# Design review: a nanobody against RelE

The target is the bacterial addiction module toxin RelE.

Target sequence: MGRSNQKHNDAGKSLKEWNRIVKQAVWSLPQDILQDFPRAKILNGERARFTIKGNSYRLVAKINFRDQVVEVRVVGTHAEYDRIDALTI

Starting nanobody, numbered sequentially along the chain: QLQLVESGGGLVQAGGSMRLSCAASGSISNGVMGWHRQAPGKQRELVAAILFEFTFYDDSVKGRFTISRDNTKNTVYLQMNSLKVEDTAVYYCAREVLYIGDGGYYWGQGTQVTVSS

The predicted pose of the binder on its target:
């Protein structure tokens, strides 16, 4: 569990960088995400999984390409991610 | 449209403590909530943010400020300890709205925090 706010600052910097890249992106289709995040995995037409702070964390986002809206659905460690349904969360 | 209302600001002496609250009109459980501040003549800056279990702090407030939330009350808090005159600012609660190629926020009206020496 996250006891130290200082430890979460390292993950926070990576999440801020992810956020910055999304705010500067030009994506019309799911595969366009890979131009900015080559290690991302396209899960379906609305969802992608990203790695955060190397391979320490996974972030799943739901992306509405029509409305250009990005919604973070979960951020968790690699182990926590293995226990969720990324397609429905 | 999400509405955010800050409270808890005021005058406090340096070294003192203060807790800010931000009541939201809707759910805050799955989005980035943050506290930003704007001192006179400066740009608004992120102070702290929370997303699920993850918290983020500007280096200037680490170890002194703590962000938290109560999802059942749709409320975000900022506990500010060891306050310095440099912390004087209007503090704004924010919910981030993330767009491809853009970003936006729902903002509260702000609450003034004044730290006197």
């Amino acid at each position: 569990m996250g006891r130290s706010n200082q430890k979460h600052n390292d993950a926070g910097k990576s999440l801020k960088e992810w956020n910055r890249i999304v705010k500067q992106a030009v994506w019309s289709l799911p595969q366009d995400i890979l131009q900015d995040f080559p290690r991302a995995k396209i899960l379906n037409g609305e969802r992608a999984r990203f790695t955060i702070k190397g391979n320490s964390y996974r972030l799943v986002a739901k992306i509405n390409f029509r409305d250009q809206v990005v919604e973070v659905r979960v951020v968790g460690t690699h182990a926590e991610y293995d226990r969720i349904d990324a397609l429905t969360i | 449209q999400l509405q955010l209302v800050e409270s808890g600001g005021g005058l406090v002496q340096a070294g003192g403590s203060m807790r800010l609250s931000c009541a939201a009109s809707g759910s805050i459980s799955n989005g980035v909530m943050g506290w930003h501040r704007q001192a006179p003549g400066k740009q608004r800056e992120l102070v702290a943010a929370i997303l699920f279990e993850f918290t983020f702090y500007d280096d200037s407030v680490k170890g002194r400020f703590t962000i938290s939330r109560d999802n059942t009350k749709n409320t975000v808090y900022l506990q500010m300890n060891s306050l310095k005159v440099e912390d004087t600012a209007v503090y704004y609660c924010a919910r981030e709205v993330l767009y491809i190629g853009d970003g936006g926020y729902y903002w509260g009206q702000g609450t003034q925090v004044t730290v006197s020496s």

All structures and binding changes here are computed predictions, not measurements.

## CDR3 and CDR2 along the target's helix and strand

Round 1 swaps binder glycine 103 to serine and is predicted to strengthen binding greatly. This CDR3 glycine only grazes target Lys23, whereas serine rests against it, probably giving a closer fit with little added bulk. The variant becomes the parent sequence, the baseline for further swaps.

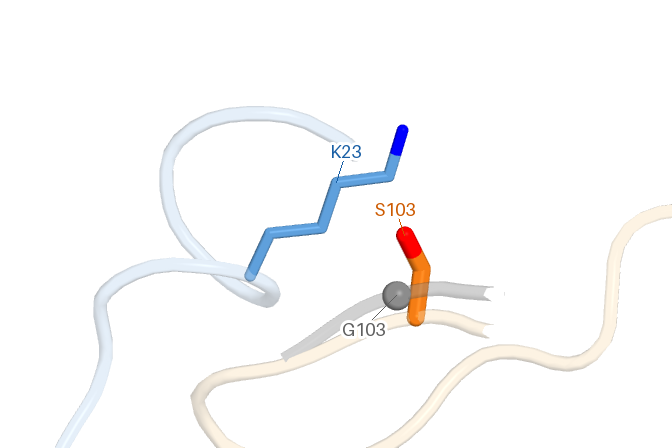
Glycine 103 to serine beside target Lys23, with the old residue gray, the new one orange and the target blue. In every panel, a dashed line is a polar contact in that particular model; the discussion ignores those that don't recur across predictions.

Round 2, phenylalanine 52 to leucine in CDR2, gives a poorer predicted binder and is dropped. The ring lies along target Val72, Arg73 and Val74, while leucine reaches only Val74. Binder Phe56 gains contact with target Gly12 and Leu15, apparently too little to compensate.

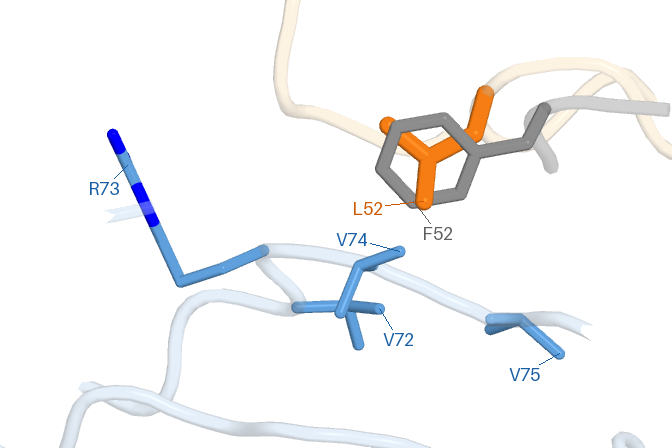
Phenylalanine 52 to leucine, with target Val72, Arg73, Val74 and Val75.

Round 3 changes leucine 51 to phenylalanine, and predicted affinity is higher. The ring keeps target Val72 and adds Leu15, plausibly bridging hydrophobic surfaces on strand and helix. Binder Phe56 also meets target Gly12. Phe51 joins the parent sequence.

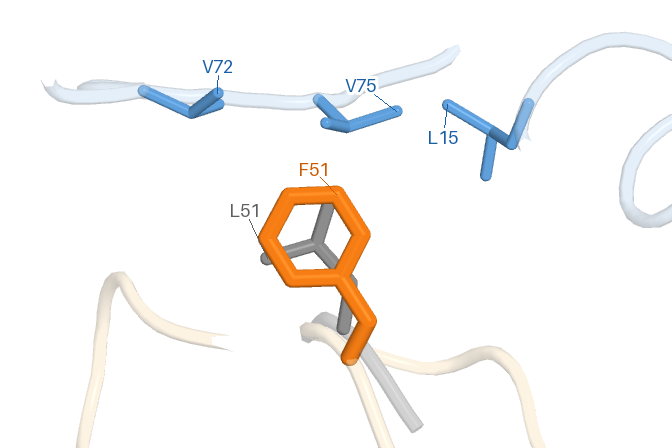
Leucine 51 to phenylalanine, with target Leu15, Val72 and Val75.

Round 4 pairs binder tyrosine 57 to phenylalanine with serine 103 to arginine, and the predicted effect is strongly negative. Position 57, previously without a stable contact, merely brushes the target's N-terminus. Arg103 stays against target Lys23 and hydrogen-bonds to Asn19, but binder Glu96 loses its hydrogen bond to Asn19 and salt bridge with Lys23, and binder Leu98 also leaves Lys23. Arginine may displace this network, though neither swap is tested alone. Both are discarded.

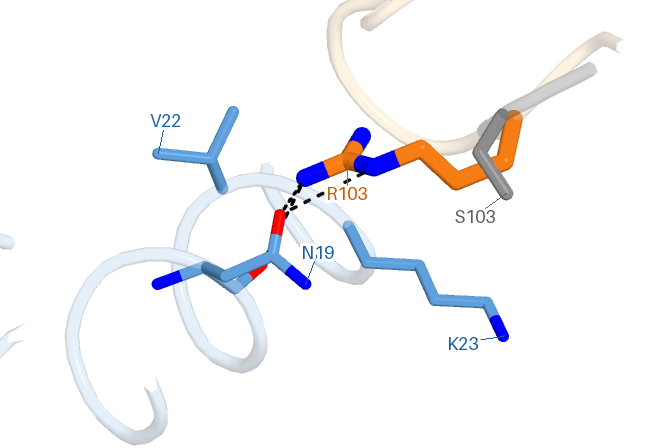
Serine 103 to arginine, with target Asn19, Val22 and Lys23.

Round 5, phenylalanine 54 to leucine in CDR2, is predicted to weaken binding sharply. The ring nestles among target His8, Ala11, Leu15, Tyr57 and Val75. Leucine retains only His8 and Leu15, so it probably underfills this largely nonpolar pocket. Phe54 stays.

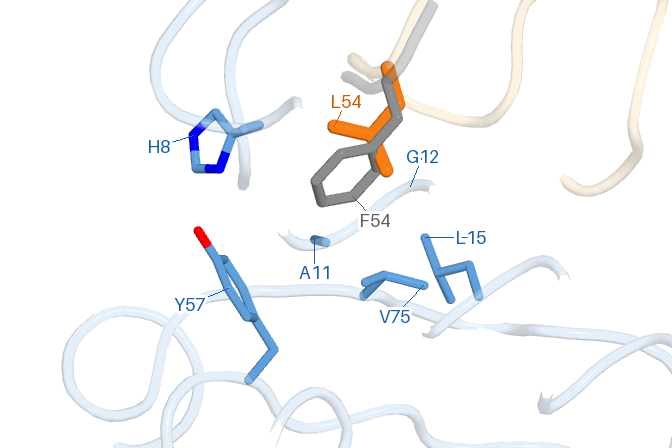
Phenylalanine 54 to leucine, among target His8, Ala11, Gly12, Leu15, Tyr57 and Val75.

## Where CDR3 pairs with the target's backbone

Round 6 swaps isoleucine 100 to leucine and yields a much poorer predicted binder. The backbone hydrogen bond to target Gln68 survives, as does packing around Trp27, Ile63 and Phe65, but the side chain trades Ala25 and Val26 for Val70. Binder Gly101 gains a backbone bond to target Lys23, while binder Glu96 loses target Asn19. Since these side chains are isomers, branching seems to matter. Ile100 is retained.

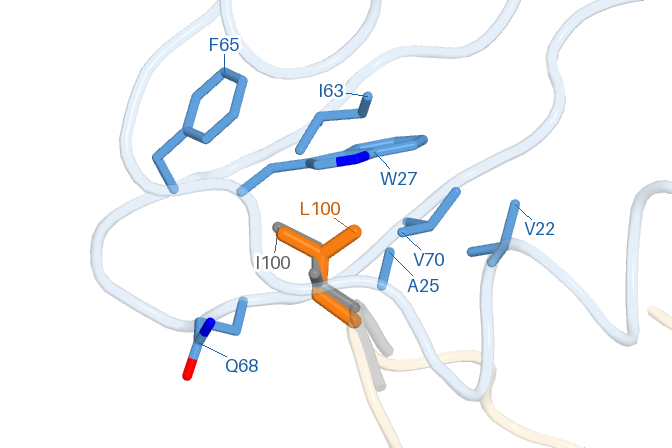
Isoleucine 100 to leucine, with target Val22, Ala25, Trp27, Ile63, Phe65, Gln68 and Val70.

In round 7, leucine 98 to valine, predicted affinity is far lower. Leucine bonds through its backbone to target Val70, and its side chain touches Val70 and the helix residues Trp18, Val22 and Lys23. Valine holds only Val70, presumably being too short to reach the helix, and binder Glu96 again loses target Asn19. The parent sequence stands.

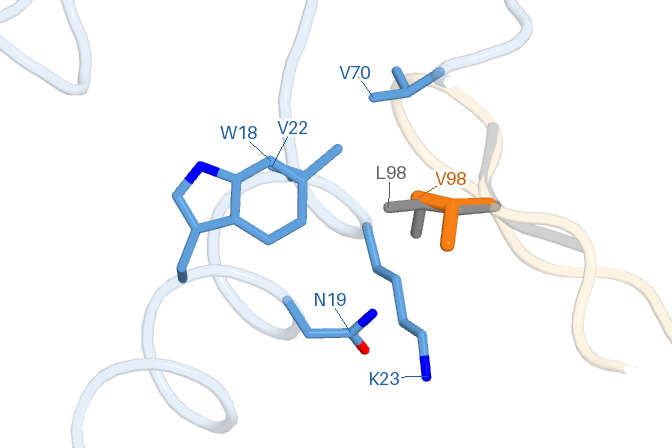
Leucine 98 to valine, with target Trp18, Asn19, Val22, Lys23 and Val70.

Round 8, tyrosine 99 to isoleucine, is predicted to be harmful and is set aside. Tyrosine covers target Gln68 and Val69, isoleucine only Gln68. Neighbouring binder Ile100 also exchanges target Val26 and Ile63 for Val70, suggesting that the ring helps position the loop.

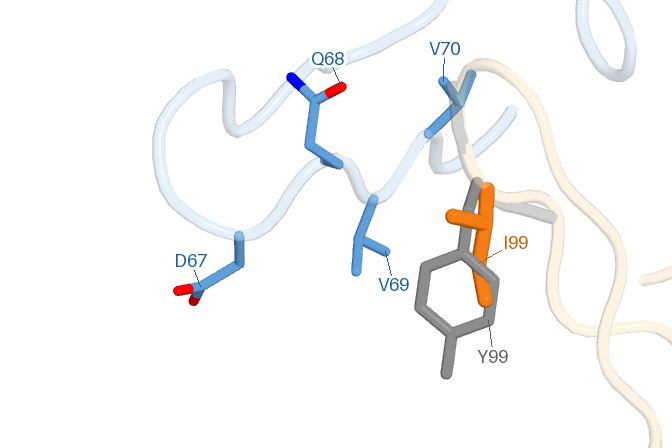
Tyrosine 99 to isoleucine, with target Asp67, Gln68, Val69 and Val70.

Round 9 changes leucine 98 to phenylalanine, with a strongly negative predicted effect. The ring keeps target Trp18 and Val70 but meets Asn19 and Val72 in place of Val22 and Lys23, and binder Tyr99 leaves target Gln68. Extra hydrophobic bulk apparently cannot substitute for leucine's shape, and Leu98 remains.

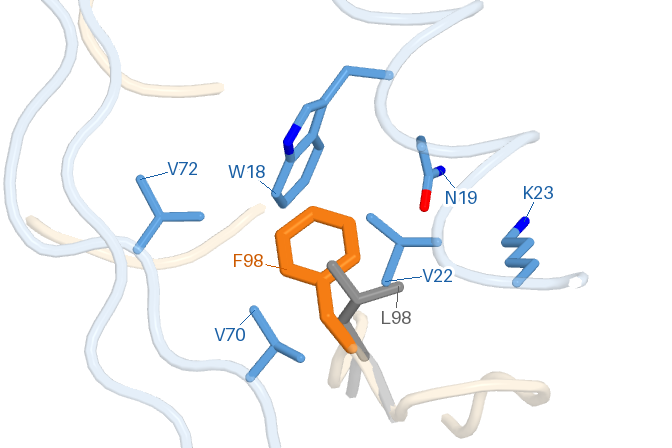
Leucine 98 to phenylalanine, with target Trp18, Asn19, Val22, Lys23, Val70 and Val72.

## The end of the target's helix and the adjoining strand

Round 10 combines asparagine 30 to tyrosine in CDR1 with glycine 101 to leucine in CDR3, and is predicted to weaken binding greatly. In the parent sequence, Asn30 hydrogen-bonds to target Glu71, and Gly101 pairs with the backbone of target Val22 and Ala25. The variant cannot be placed reliably on RelE, so its contacts offer no explanation and neither swap can be singled out. Neither is kept.

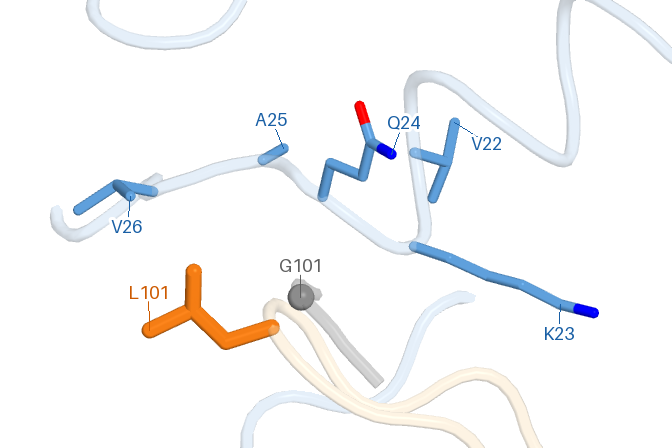
Glycine 101 to leucine, with target Val22, Lys23, Gln24, Ala25 and Val26.

Round 11, phenylalanine 52 to tyrosine, lowers predicted affinity. Tyrosine hydrogen-bonds to the backbone of target Arg73 and Val74 but gives up packing against Val72 and Arg73. Among other shifts, binder Asn30 loses its bond to target Glu71, and binder Phe54 leaves target Val75. The new bonds may not repay the lost packing and the cost of stripping water from a hydroxyl. Phe52 stays.

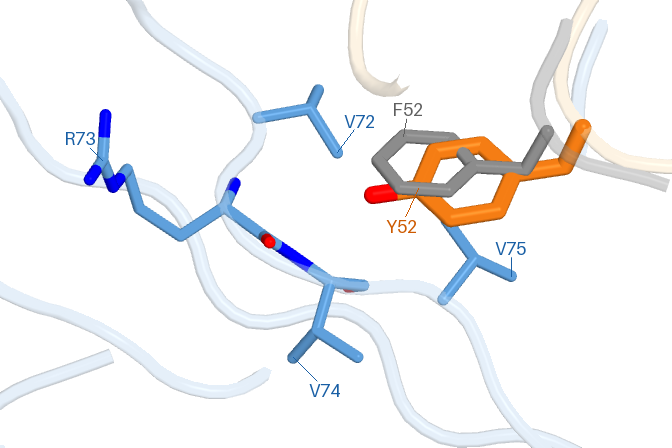
Phenylalanine 52 to tyrosine, with target Val72, Arg73, Val74 and Val75.

Round 12 swaps leucine 98 to threonine and is predicted to be very harmful. Threonine preserves the backbone bond and touches target Val22 and Val70, but loses Trp18 and Lys23. Like valine it is probably too short, and its polarity may suit the site poorly. The swap is dropped.

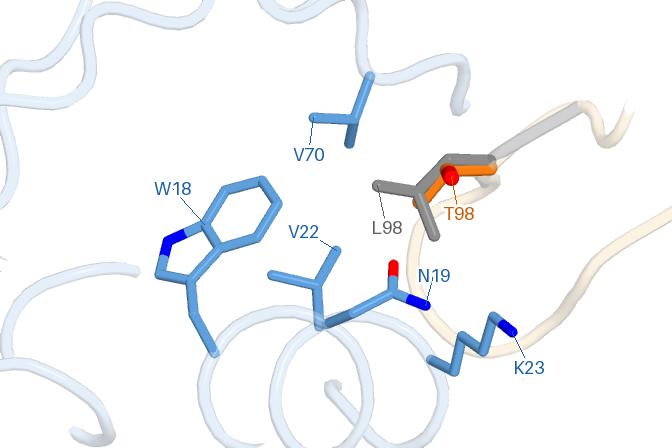
Leucine 98 to threonine, with target Trp18, Asn19, Val22, Lys23 and Val70.

Round 13, glycine 101 to tryptophan, produces a far poorer predicted binder. No dependable placement emerges, so the new contacts are unknown. Glycine's backbone bonds to target Val22 and Ala25 suggest an approach too close for a bulky side chain. The parent sequence keeps Gly101.

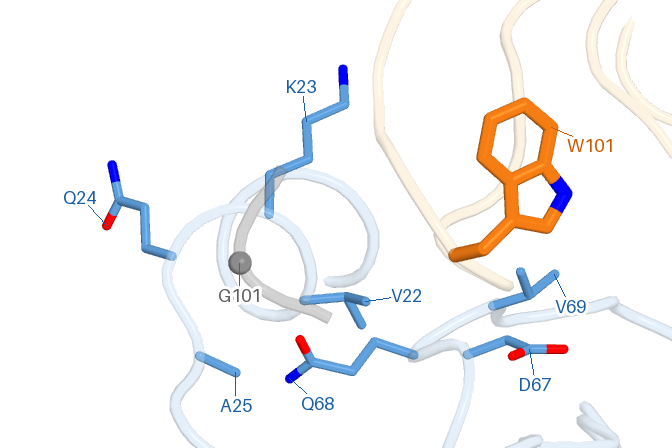
Glycine 101 to tryptophan, laid onto the parent's pose, with target Val22 to Ala25 and Asp67 to Val69.

## Loop positions facing the target's helix

Round 14 joins aspartate 102 to glycine with glycine 104 to serine, and the predicted effect is positive. Position 102 keeps its backbone hydrogen bond to target Lys23, and position 104 makes no lasting target contact before or after. The contacts do not explain the gain, and neither swap can take sole credit. Both enter the parent sequence.

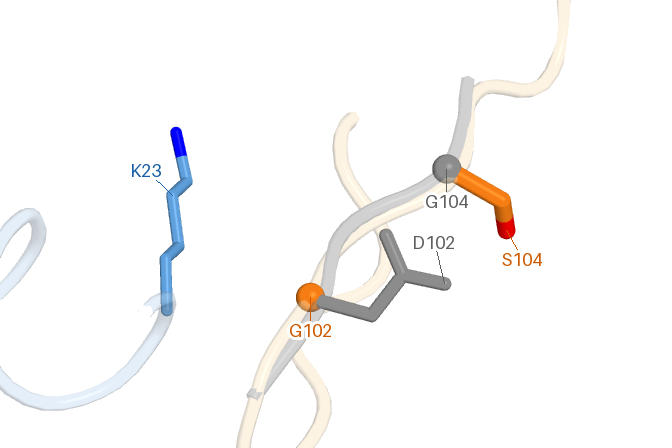
Aspartate 102 to glycine and glycine 104 to serine, with target Lys23.

Round 15 changes phenylalanine 56 to glutamine and leucine 98 to tryptophan, and predicted affinity is much lower. Position 56 replaces packing against target Gly12 and Lys16 with a hydrogen bond to Lys16. Trp98 shifts its packing from target Val22, Lys23 and Val70 to Asn19 and Val72, while binder Glu96 and Gly101 lose their bonds to target Asn19 and Ala25, respectively. Crowding at 98 would fit round 9, but Gln56 may contribute. Both are discarded.

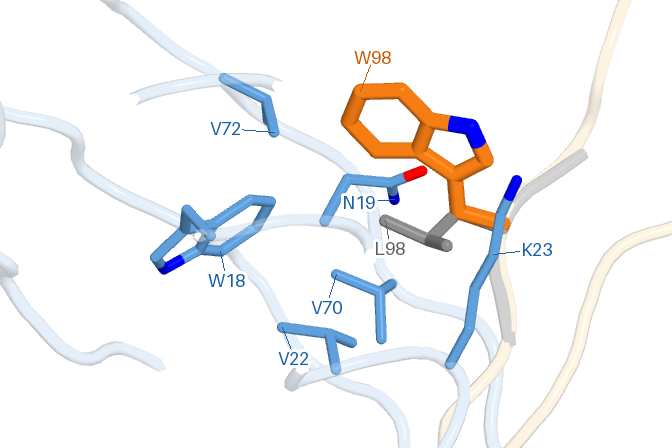
Leucine 98 to tryptophan, with target Trp18, Asn19, Val22, Lys23, Val70 and Val72.

Round 16, leucine 98 to tyrosine, is predicted to weaken binding severely. Tyrosine keeps the backbone bond but no longer packs against target Val22 or Val70. It leans on target Asn19, which loses its bond to binder Glu96. A ring again seems to fit poorly, and Leu98 is retained.

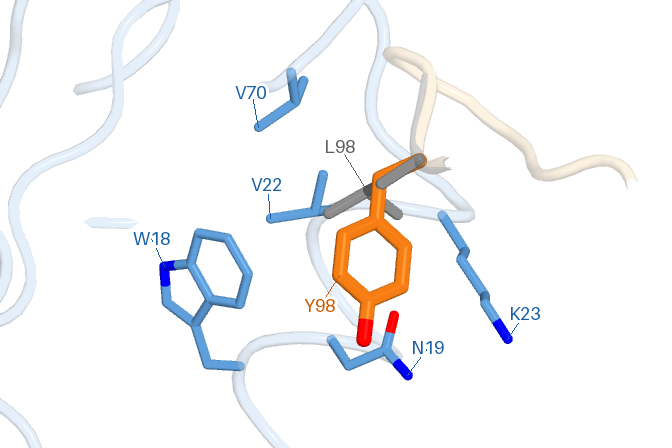
Leucine 98 to tyrosine, with target Trp18, Asn19, Val22, Lys23 and Val70.

## The whole interface

The best design is the round 14 variant, carrying Phe51, Gly102, Ser103 and Ser104. It is a far better predicted binder than the start, with a confidently modelled interface.

Final sequence: QLQLVESGGGLVQAGGSMRLSCAASGSISNGVMGWHRQAPGKQRELVAAIFFEFTFYDDSVKGRFTISRDNTKNTVYLQMNSLKVEDTAVYYCAREVLYIGGSSYYWGQGTQVTVSS

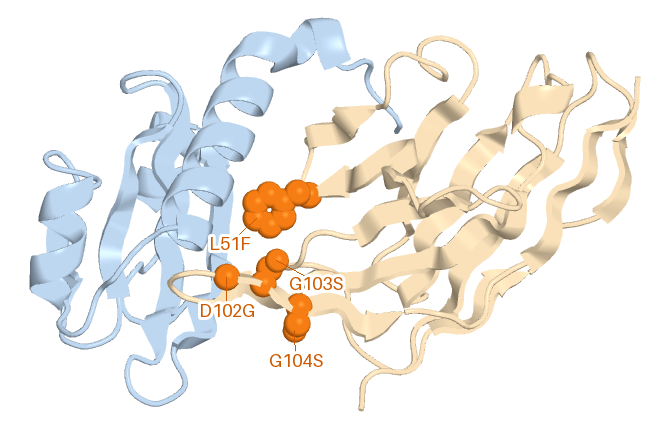
The final complex, with the target pale blue, the binder pale orange and side chains that differ from the start as orange spheres.

The predictions favor a CDR3 that bonds to RelE's backbone through positions 98, 100, 101 and 102 and presents closely fitted hydrophobic side chains. They prefer leucine at 98 to span helix and strand, tyrosine at 99 and isoleucine at 100. Small residues suit the stretch that follows: glycine at 101, serine at 103, and Gly102 with Ser104 as a pair. Binder Glu96 supplies the polar link to target Asn19 and Lys23.

In CDR2, the predictions favor phenylalanine over leucine at 51, 52 and 54, covering the surface around target Leu15 and Val72 to Val75. They argue against shorter or aromatic residues at 98, bulk at 101, a hydroxyl on the ring at 52 and, less certainly, arginine at 103. Variants that gain hydrogen bonds while giving up established packing are consistently poorer predicted binders.